# Changing a nanobody against a 2Fe-2S iron-sulfur cluster-binding protein

The target is a 2Fe-2S iron-sulfur cluster-binding protein from Hyphomicrobiales.

Target sequence: MSISSVSSRRRRSIDPDTKPFTLSLARSGAEIQVRAGQTMLAALQEGGIDIATSCCGGICGACKVGWIEGKPVHRDRILSPYERERYLMVCVAGSDAERLVLDL

Starting nanobody binder, numbered sequentially along the chain: QVQLQESGGGLVQPGGSLRLSCAASGTSSSSRAAGWYRQAPGKERELVASINSSGRTNYAESVEGRFTISRDNVKNTLYLQMNSLKPEDTAMYYCRDYYSGSWGQGTQVTVSS

Co-folded model of the target and the binder:
């Protein structure tokens, strides 16, 4: 057996420890748990929230969502600093707080 | 254990004004992100206005220009000033604290034609 059991494909493309957090959806009132390692987009989709998507990589703007309160971690390459005060890209962004309130 | 208590609802004529209050009690009195919601009979609850911890506000399109959300952090009270009221604004109004997820019990606003 070769050393291919070295789990290089298990290594995540990012190596940050993504802690779980709660999305609080301001418009609907729903609360959605985002698991460690799960994207906000995936969690929203599991919760039945329909989010427009195109590239899912943080470069096209299709998954831009307003946020109201929290400590978002921005990982996109297209939002200006001004825009990040109001928006995040749910396909790539995370949260440094246990709760993040979205304008959904 | 944040507890929310709405007041200021009532019956008002179209074109009139009301000011809703939401007093918060519990373990925190810091600047909290919060919002006002309303629910008319047979309709889904909808966000009316929100204010975040830095003071940034957002409004539903149907109330923009007529309603103003504000906060008194010393009294730990959230306000909704409602001007130019319309029959369509008739609803039970609720406040919500986003940190705790708590809701108030609601205050009825009725705008009779």
């Amino acid at each position: 057996m070769s050393i291919s059991s070295v789990s290089s494909r298990r290594r995540r493309s990012i190596d940050p420890d993504t802690k779980p957090f709660t999305l609080s959806l301001a418009r609907s009132g729903a609360e959605i748990q985002v698991r460690a390692g799960q994207t906000m987009l995936a969690a929203l989709q599991e919760g039945g929230i329909d989010i427009a998507t195109s590239c899912c990589g943080g470069i096209c703007g299709a998954c831009k969502v307003g946020w109201i309160e929290g400590k978002p971690v921005h990982r996109d390459r297209i939002l200006s600093p001004y825009e990040r005060e109001r928006y995040l890209m749910v396909c790539v962004a995370g949260s440094d707080a246990e709760r993040l309130v979205l304008d959904l | 254990q944040v507890q929310l208590q709405e007041s200021g609802g009532g019956l008002v004529q179209p074109g009139g004004s009301l000011r809703l209050s939401c007093a918060a009690s519990g373990t925190s009195s810091s600047s909290r992100a919060a919002g006002w919601y309303r629910q008319a009979p047979g309709k889904e609850r909808e966000l009316v206005a929100s204010i975040n911890s830095s003071g940034r506000t957002n409004y539903a399109e149907s109330v923009e220009g007529r309603f103003t959300i504000s906060r008194d952090n010393v009294k730990n009270t959230l306000y909704l000033q409602m001007n130019s009221l319309k029959p369509e604004d008739t609803a039970m109004y609720y406040c919500r604290d986003y940190y705790s997820g708590s809701w108030g019990q609601g205050t009825q606003v009725t705008v009779s034609s």

All structures and effects described here come from computational prediction of the interface, and none is measured.

## Step 1: p.Arg56Lys + p.Tyr98Phe

Binder Arg56, in CDR2, hydrogen-bonds to the backbone of target Trp67 and Glu85, close to target Arg86. Binder Tyr98, in CDR3, contacts target Ala26, Arg99 and Val101. What do two conservative changes do?

Result: Predicted binding is reduced, and the starting design remains the incumbent. Lys56 trades the hydrogen bonds for a salt bridge with target Glu85. Phe98 reaches target Ile68 but loses its backbone hydrogen bond to target Arg99. The lost bonds may outweigh the gains.

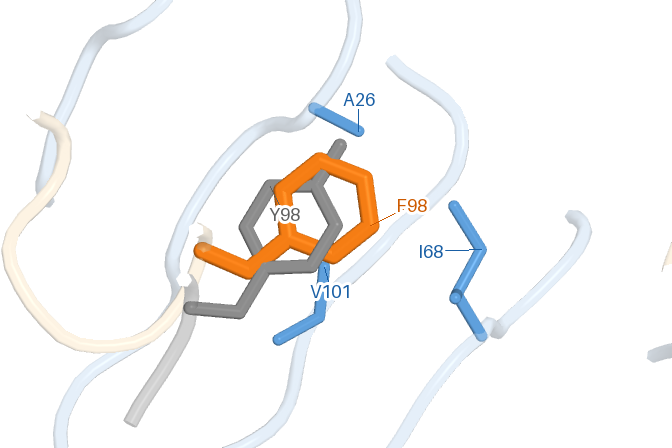
p.Tyr98Phe is shown with the old side chain in gray, the new one in orange, and target Ala26, Ile68 and Val101 in blue. Dashes in these pictures mark polar contacts in a single prediction; the text follows the consensus of the predictions, so the two can differ.

## Step 2: p.Ser53Arg + p.Tyr98Arg

Binder Ser53, in CDR2, hydrogen-bonds to target Glu69 through both backbone and side chain, while Tyr98 rests against target Ala26 and Val101. How do two arginines fare?

Result: The pair is predicted to weaken binding greatly. The binder cannot be placed reliably, so its contacts are unknown. A charge at position 98 may suit those nonpolar neighbors poorly.

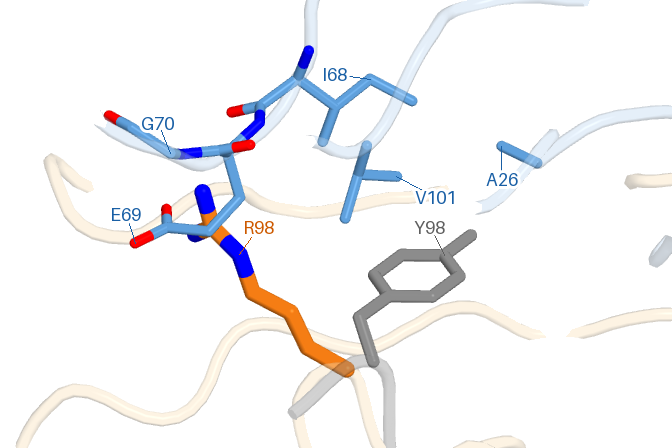
p.Tyr98Arg is overlaid on the incumbent's pose near target Ala26, Ile68, Glu69 and Val101.

## Step 3: p.Asn52Gly + p.Asn58Ser

In the binder's CDR2, Asn52 lies against target Ile68 and hydrogen-bonds to its backbone, while Asn58 only grazes it. What happens when both shrink?

Result: The modelled interaction gets weaker, with no dependable arrangement of the complex. Glycine lacks the hydrogen-bonding amide and may loosen the loop, though the serine could also contribute.

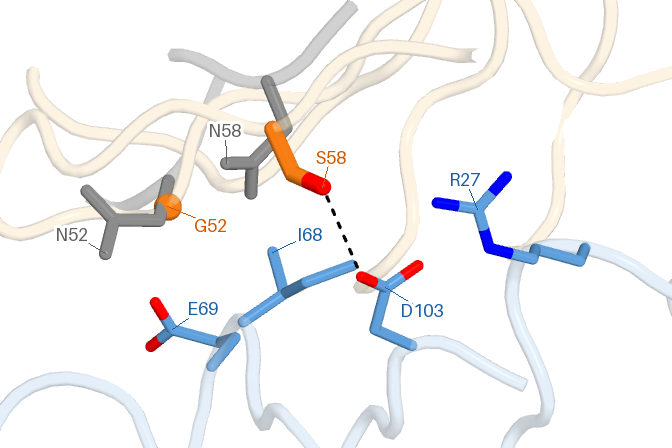
p.Asn52Gly + p.Asn58Ser appears with target Arg27, Ile68, Glu69 and Asp103.

## Step 4: p.Ser53Asn + p.Asn58Tyr

Binder Ser53 bonds to target Glu69, and binder Asn58 sits at the fringe of target Ile68. What is the effect of enlarging both?

Result: The predicted effect is strongly negative, and the binder's position becomes uncertain. Asparagine may miss serine's hydrogen-bond geometry, or tyrosine may crowd the interface.

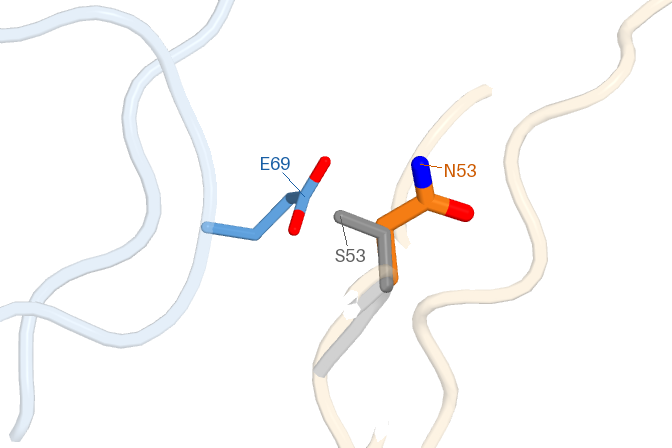
p.Ser53Asn is shown beside target Glu69.

## Step 5: p.Ala33Tyr + p.Arg56Gln

Binder Ala33, in CDR1, touches target Glu69, and binder Arg56 bonds to the target backbone at Trp67 and Glu85. What follows from a ring at 33 and a neutral amide at 56?

Result: These changes are predicted to be harmful. No trustworthy contacts emerge, but tyrosine may be too large for a site that held a methyl group.

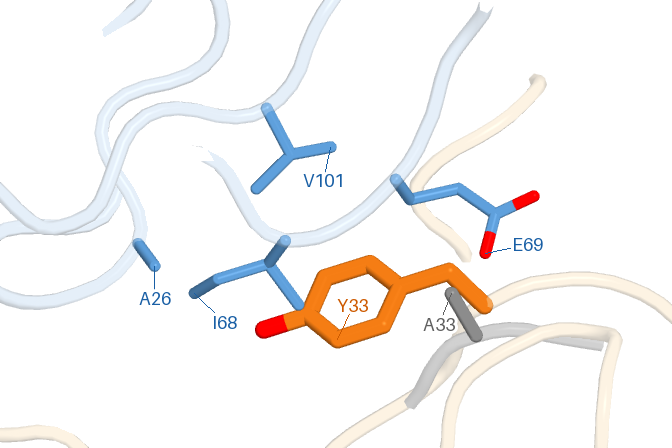
p.Ala33Tyr is drawn with target Ala26, Ile68, Glu69 and Val101.

## Step 6: p.Ser50Val + p.Tyr99Lys

Binder Ser50, in CDR2, scarcely reaches target Ile68. The backbone of binder Tyr99, in CDR3, hydrogen-bonds to target Arg99. How do valine and lysine compare?

Result: Predicted binding is improved, and both changes enter the incumbent. Val50 settles against target Ile68, Lys99 keeps only marginal contact with target Arg99, and binder Arg96 gains a hydrogen bond to the backbone of target Gly29. Pairing valine with isoleucine plausibly buries nonpolar surface, although neither change is tested alone.

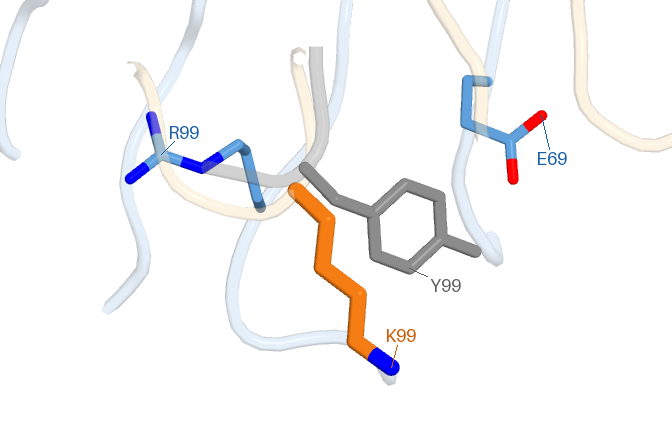
p.Tyr99Lys appears with target Glu69 and Arg99.

## Step 7: p.Val50Asp + p.Arg96Ser

Binder Val50 meets target Ile68. Binder Arg96, in CDR3, bonds to target Gly29 and forms a salt bridge with target Glu31, though it also lies near target Arg99. What does adding one charge and removing another do?

Result: The modelled interaction gets much weaker, and no clear binding mode remains. Aspartate probably suits isoleucine poorly, and serine cannot preserve the salt bridge.

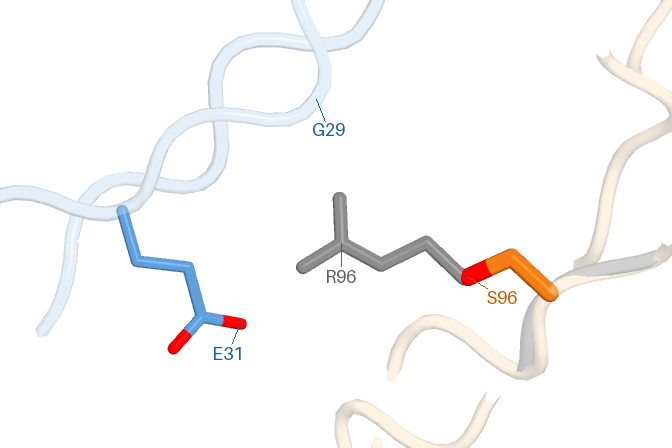
p.Arg96Ser is overlaid on the incumbent's pose with target Gly29 and Glu31.

## Step 8: p.Ala33Lys + p.Asn52Ala

Binder Ala33 sits against acidic target Glu69, and binder Asn52 bonds to the backbone of target Ile68. How do lysine and alanine fare in their places?

Result: Predicted binding is sharply reduced, leaving the geometry unresolved. Any attraction to the glutamate may be outweighed by lysine's bulk or the loss of the Asn52 amide.

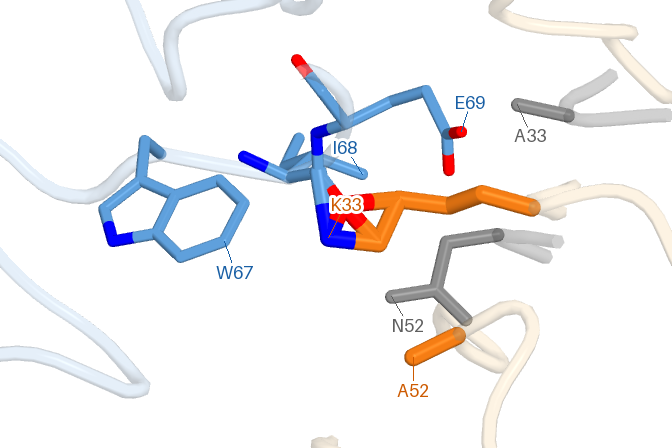
p.Ala33Lys + p.Asn52Ala is shown with target Trp67, Ile68 and Glu69.

## Step 9: p.Ser53Arg + p.Tyr98Arg

In the incumbent, Ser53 still bonds to target Glu69, and Tyr98 contacts target Arg99 and Val101. How does the arginine pair behave with binder Val50 and Lys99 present?

Result: Again the predicted effect is strongly negative, without a reliable placement. As in step 2, charge in the nonpolar surroundings of position 98 is a possible cause.

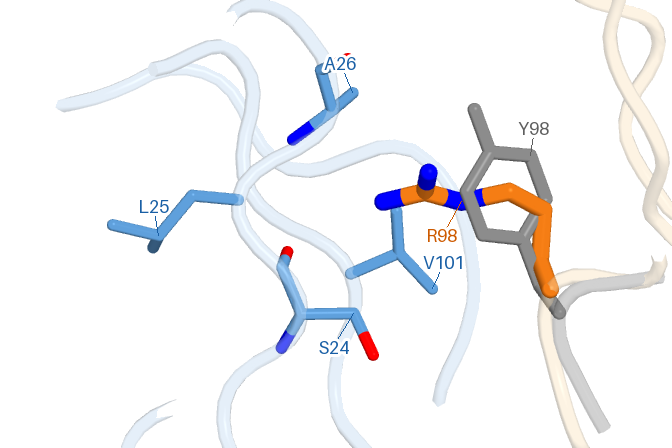
p.Tyr98Arg is superimposed on the incumbent's pose near target Ser24, Leu25, Ala26 and Val101.

## Step 10: p.Asn52Tyr + p.Lys99Ala

Binder Asn52 hydrogen-bonds to target Ile68, whereas binder Lys99 just brushes target Arg99. What if the first grows and the second shrinks?

Result: The combination is predicted to be very harmful, and its contacts cannot be assigned. Glycine, alanine and tyrosine at 52 have all accompanied losses, suggesting that asparagine's size and amide matter, though each came with another change.

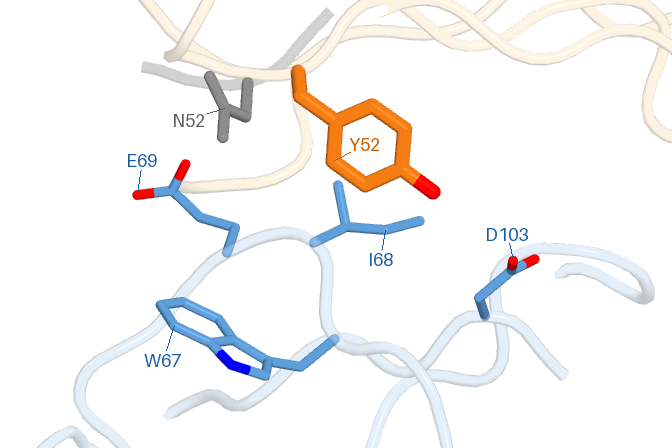
p.Asn52Tyr appears with target Trp67, Ile68, Glu69 and Asp103.

## Step 11: p.Arg56Leu + p.Ser100His

Binder Arg56 bonds to the backbone of target Trp67 and lies against like-charged target Arg86. Binder Ser100, in CDR3, skims target Arg99. What do leucine and histidine bring?

Result: They are predicted to weaken binding substantially, and the complex is poorly defined. Leucine removes a possible repulsion but also a hydrogen bond, perhaps without enough contact in return. Histidine's share is unknown.

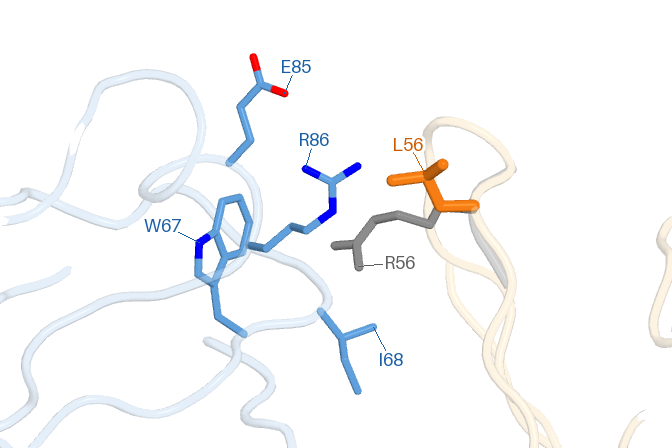
p.Arg56Leu is drawn with target Trp67, Ile68, Glu85 and Arg86.

## Step 12: p.Ser53Arg + p.Tyr98Phe

Binder Ser53 bonds to target Glu69, and binder Tyr98 leans on target Val101. What happens when arginine at 53 comes with phenylalanine at 98?

Result: Predicted binding is essentially unchanged, so the incumbent stays. Phe98 adds contacts with target Ala26, Ile68 and Glu69. Arg53 touches that glutamate without serine's hydrogen bonds, and binder Asn52 lets go of target Ile68. Gains and losses may cancel. Step 9 differs only at position 98, so here the predictions clearly prefer phenylalanine to arginine.

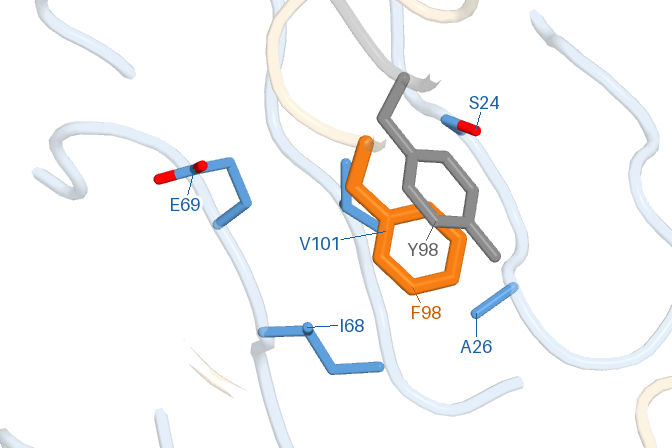
p.Tyr98Phe is shown among target Ser24, Ala26, Ile68, Glu69 and Val101.

## Step 13: p.Ser53Arg + p.Lys99Tyr

Binder Ser53 hydrogen-bonds to target Glu69, while binder Lys99 hardly meets target Arg99. What does arginine at 53 do alongside the original tyrosine at 99?

Result: The modelled interaction gets weaker. Tyr99 regains its backbone hydrogen bond to target Arg99. Arg53 keeps the backbone bond to target Glu69 but forms no salt bridge. Losing serine's side-chain bond may be costly without Phe98 to compensate, or Lys99 may have been useful.

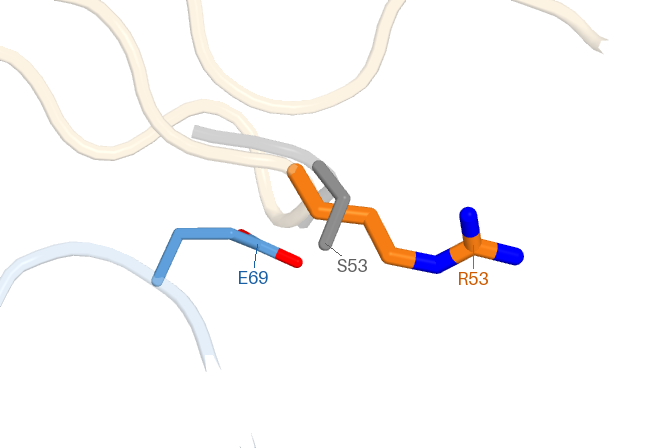
p.Ser53Arg appears beside target Glu69.

## Step 14: p.Ala33Thr + p.Ser53Gly

Binder Ala33 and Ser53 both contact target Glu69. What if the first gains a hydroxyl and the second loses one?

Result: Predicted binding is greatly reduced. Thr33 adds a hydrogen bond to target Glu69, and Gly53 retains only the backbone one. These contacts do not explain so large a loss, though crowding at 33 or a looser CDR2 might.

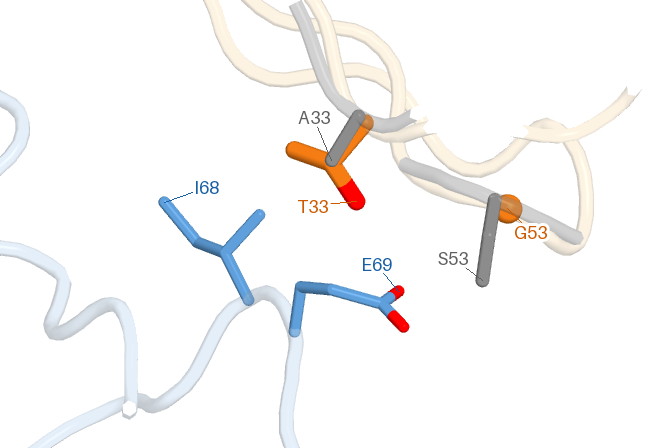
p.Ala33Thr + p.Ser53Gly is drawn with target Ile68 and Glu69.

## Step 15: p.Arg56Phe + p.Tyr98Phe

Binder Arg56 contacts target Trp67 and Arg86, and binder Tyr98 contacts target Arg99 and Val101. How do two phenylalanines fare?

Result: The pair is predicted to strengthen binding and joins the incumbent. The binder shifts, with Phe56 against target Tyr82, Glu85 and Arg86, and Phe98 against target Ala26, Ile68, Glu69 and Val101. Binder Asn52 now hydrogen-bonds to the target backbone at Trp67 and Glu85 instead of Ile68, and binder Ser53 loses its bonds to target Glu69.

A flat, neutral ring at 56 may cover this helical patch better than leucine while avoiding charge repulsion. Phe98 brought no net gain in steps 1 and 12, so any benefit from it seems to depend on the accompanying change.

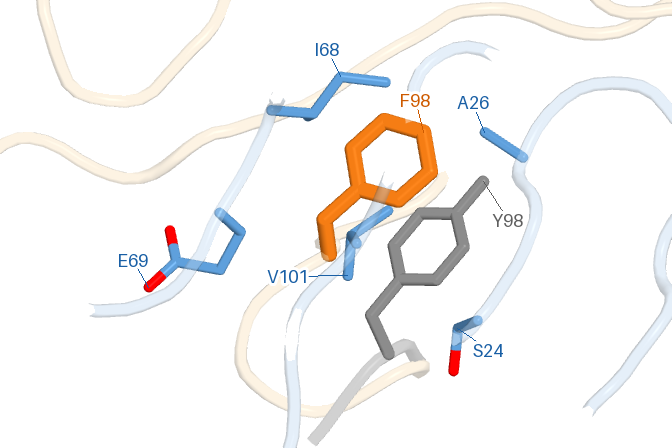
p.Tyr98Phe appears with target Ser24, Ala26, Ile68, Glu69 and Val101.

## Step 16: p.Ser54Phe + p.Gly101Ala

Binder Ser54, in CDR2, touches target Glu85, and binder Gly101, in CDR3, grazes target Arg99. What do larger, nonpolar side chains do here?

Result: The predicted effect is positive, and both changes are carried forward. Phe54 spans target Trp67 and Glu85, while Ala101 remains peripheral. Binder Asn52 and Ser53 lose hydrogen bonds to the backbone of target Trp67 and Ile68, respectively. The new aromatic contact may more than repay this, but a contribution from alanine cannot be excluded.

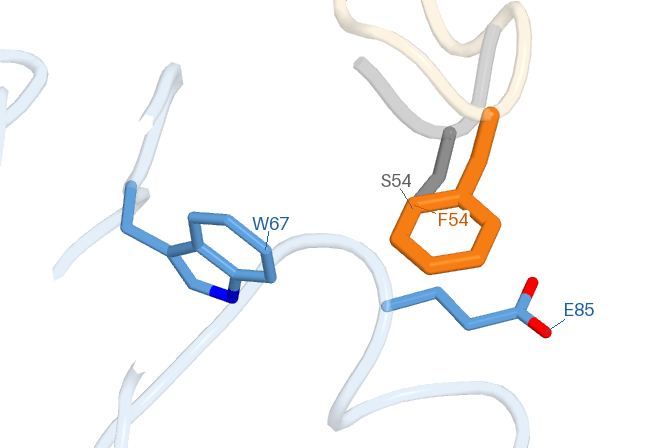
p.Ser54Phe is shown with target Trp67 and Glu85.

## Step 17: p.Ala33Val + p.Phe54Lys

Binder Ala33 now rests against target Ile68, and binder Phe54 against target Trp67 and Glu85. What follows from branching at 33 and a positive charge at 54?

Result: The modelled interaction gets far weaker. Lys54 finds no lasting contact, Val33 meets target Glu69, and the binder shifts, drawing Phe56 off target Tyr82 and Glu85. Earlier hydrogen bonds from binder Asn52 and Ser53 return, but apparently cannot replace the aromatic contacts.

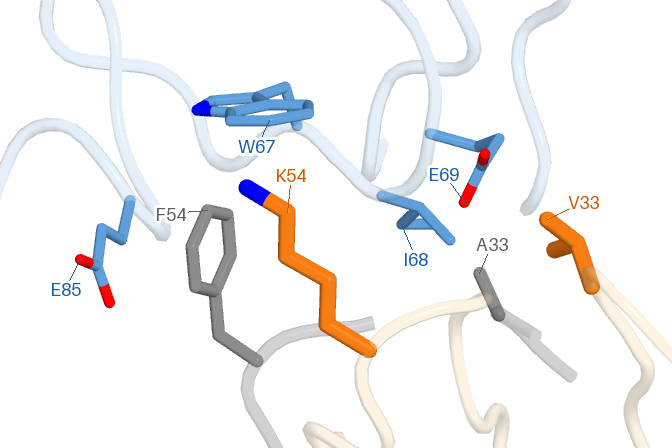
p.Ala33Val + p.Phe54Lys appears with target Trp67, Ile68, Glu69 and Glu85.

## Step 18: p.Phe54Tyr + p.Ser100Trp

Binder Phe54 covers target Trp67 and Glu85, and binder Ser100 lightly touches target Arg99. What do an added hydroxyl and a bulky indole do?

Result: Together they are predicted to be harmful, and neither is kept. Tyr54 has the same partners as phenylalanine, while Trp100 makes no consistent target contact. The contacts leave the loss unexplained.

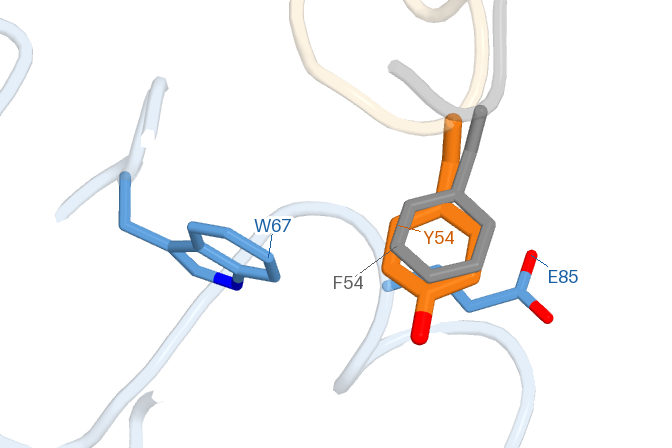
p.Phe54Tyr is drawn with target Trp67 and Glu85.

## The final design: p.Ser50Val + p.Ser54Phe + p.Arg56Phe + p.Tyr98Phe + p.Tyr99Lys + p.Gly101Ala

The incumbent from step 16 is the best overall. Its predicted binding is greatly improved over the start, and its interface is modelled with moderate confidence.

Final sequence: QVQLQESGGGLVQPGGSLRLSCAASGTSSSSRAAGWYRQAPGKERELVAVINSFGFTNYAESVEGRFTISRDNVKNTLYLQMNSLKPEDTAMYYCRDFKSASWGQGTQVTVSS

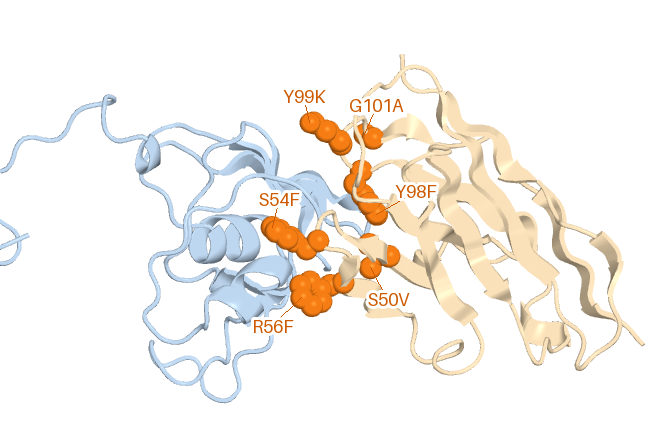
The whole final complex is shown with the target in pale blue, the binder in pale orange and the side chains that differ from the start as orange spheres.

## What this target wants from a binder

The predictions favor nonpolar coverage of two target patches. At one, binder Phe98 meets target Ala26, Ile68 and Val101, with binder Ala33 and Val50 also against Ile68. At the other, binder Phe54 and Phe56 cover target Trp67, Tyr82, Glu85 and Arg86.

Polar contacts surround these patches. Binder Asn52 and framework Tyr37 hydrogen-bond to the backbone of target Glu85 and Ala26, respectively. Binder Asn58 bonds to target Asp103, and the binder backbone at 98 and 99 bonds to target Arg99. Framework Leu47 adds contact with target Ala26 and Arg27.

Because changes come in pairs, most single-position lessons are tentative. The predictions favor keeping a small alanine at binder position 33, asparagine at 52 and 58, and serine at 53. They disfavor arginine at 98 and designs with aspartate at 50, lysine at 54 or bulky rings at 100. No design adding a positive charge at 33, 53 or 54 improves predicted binding, despite the nearby target glutamates.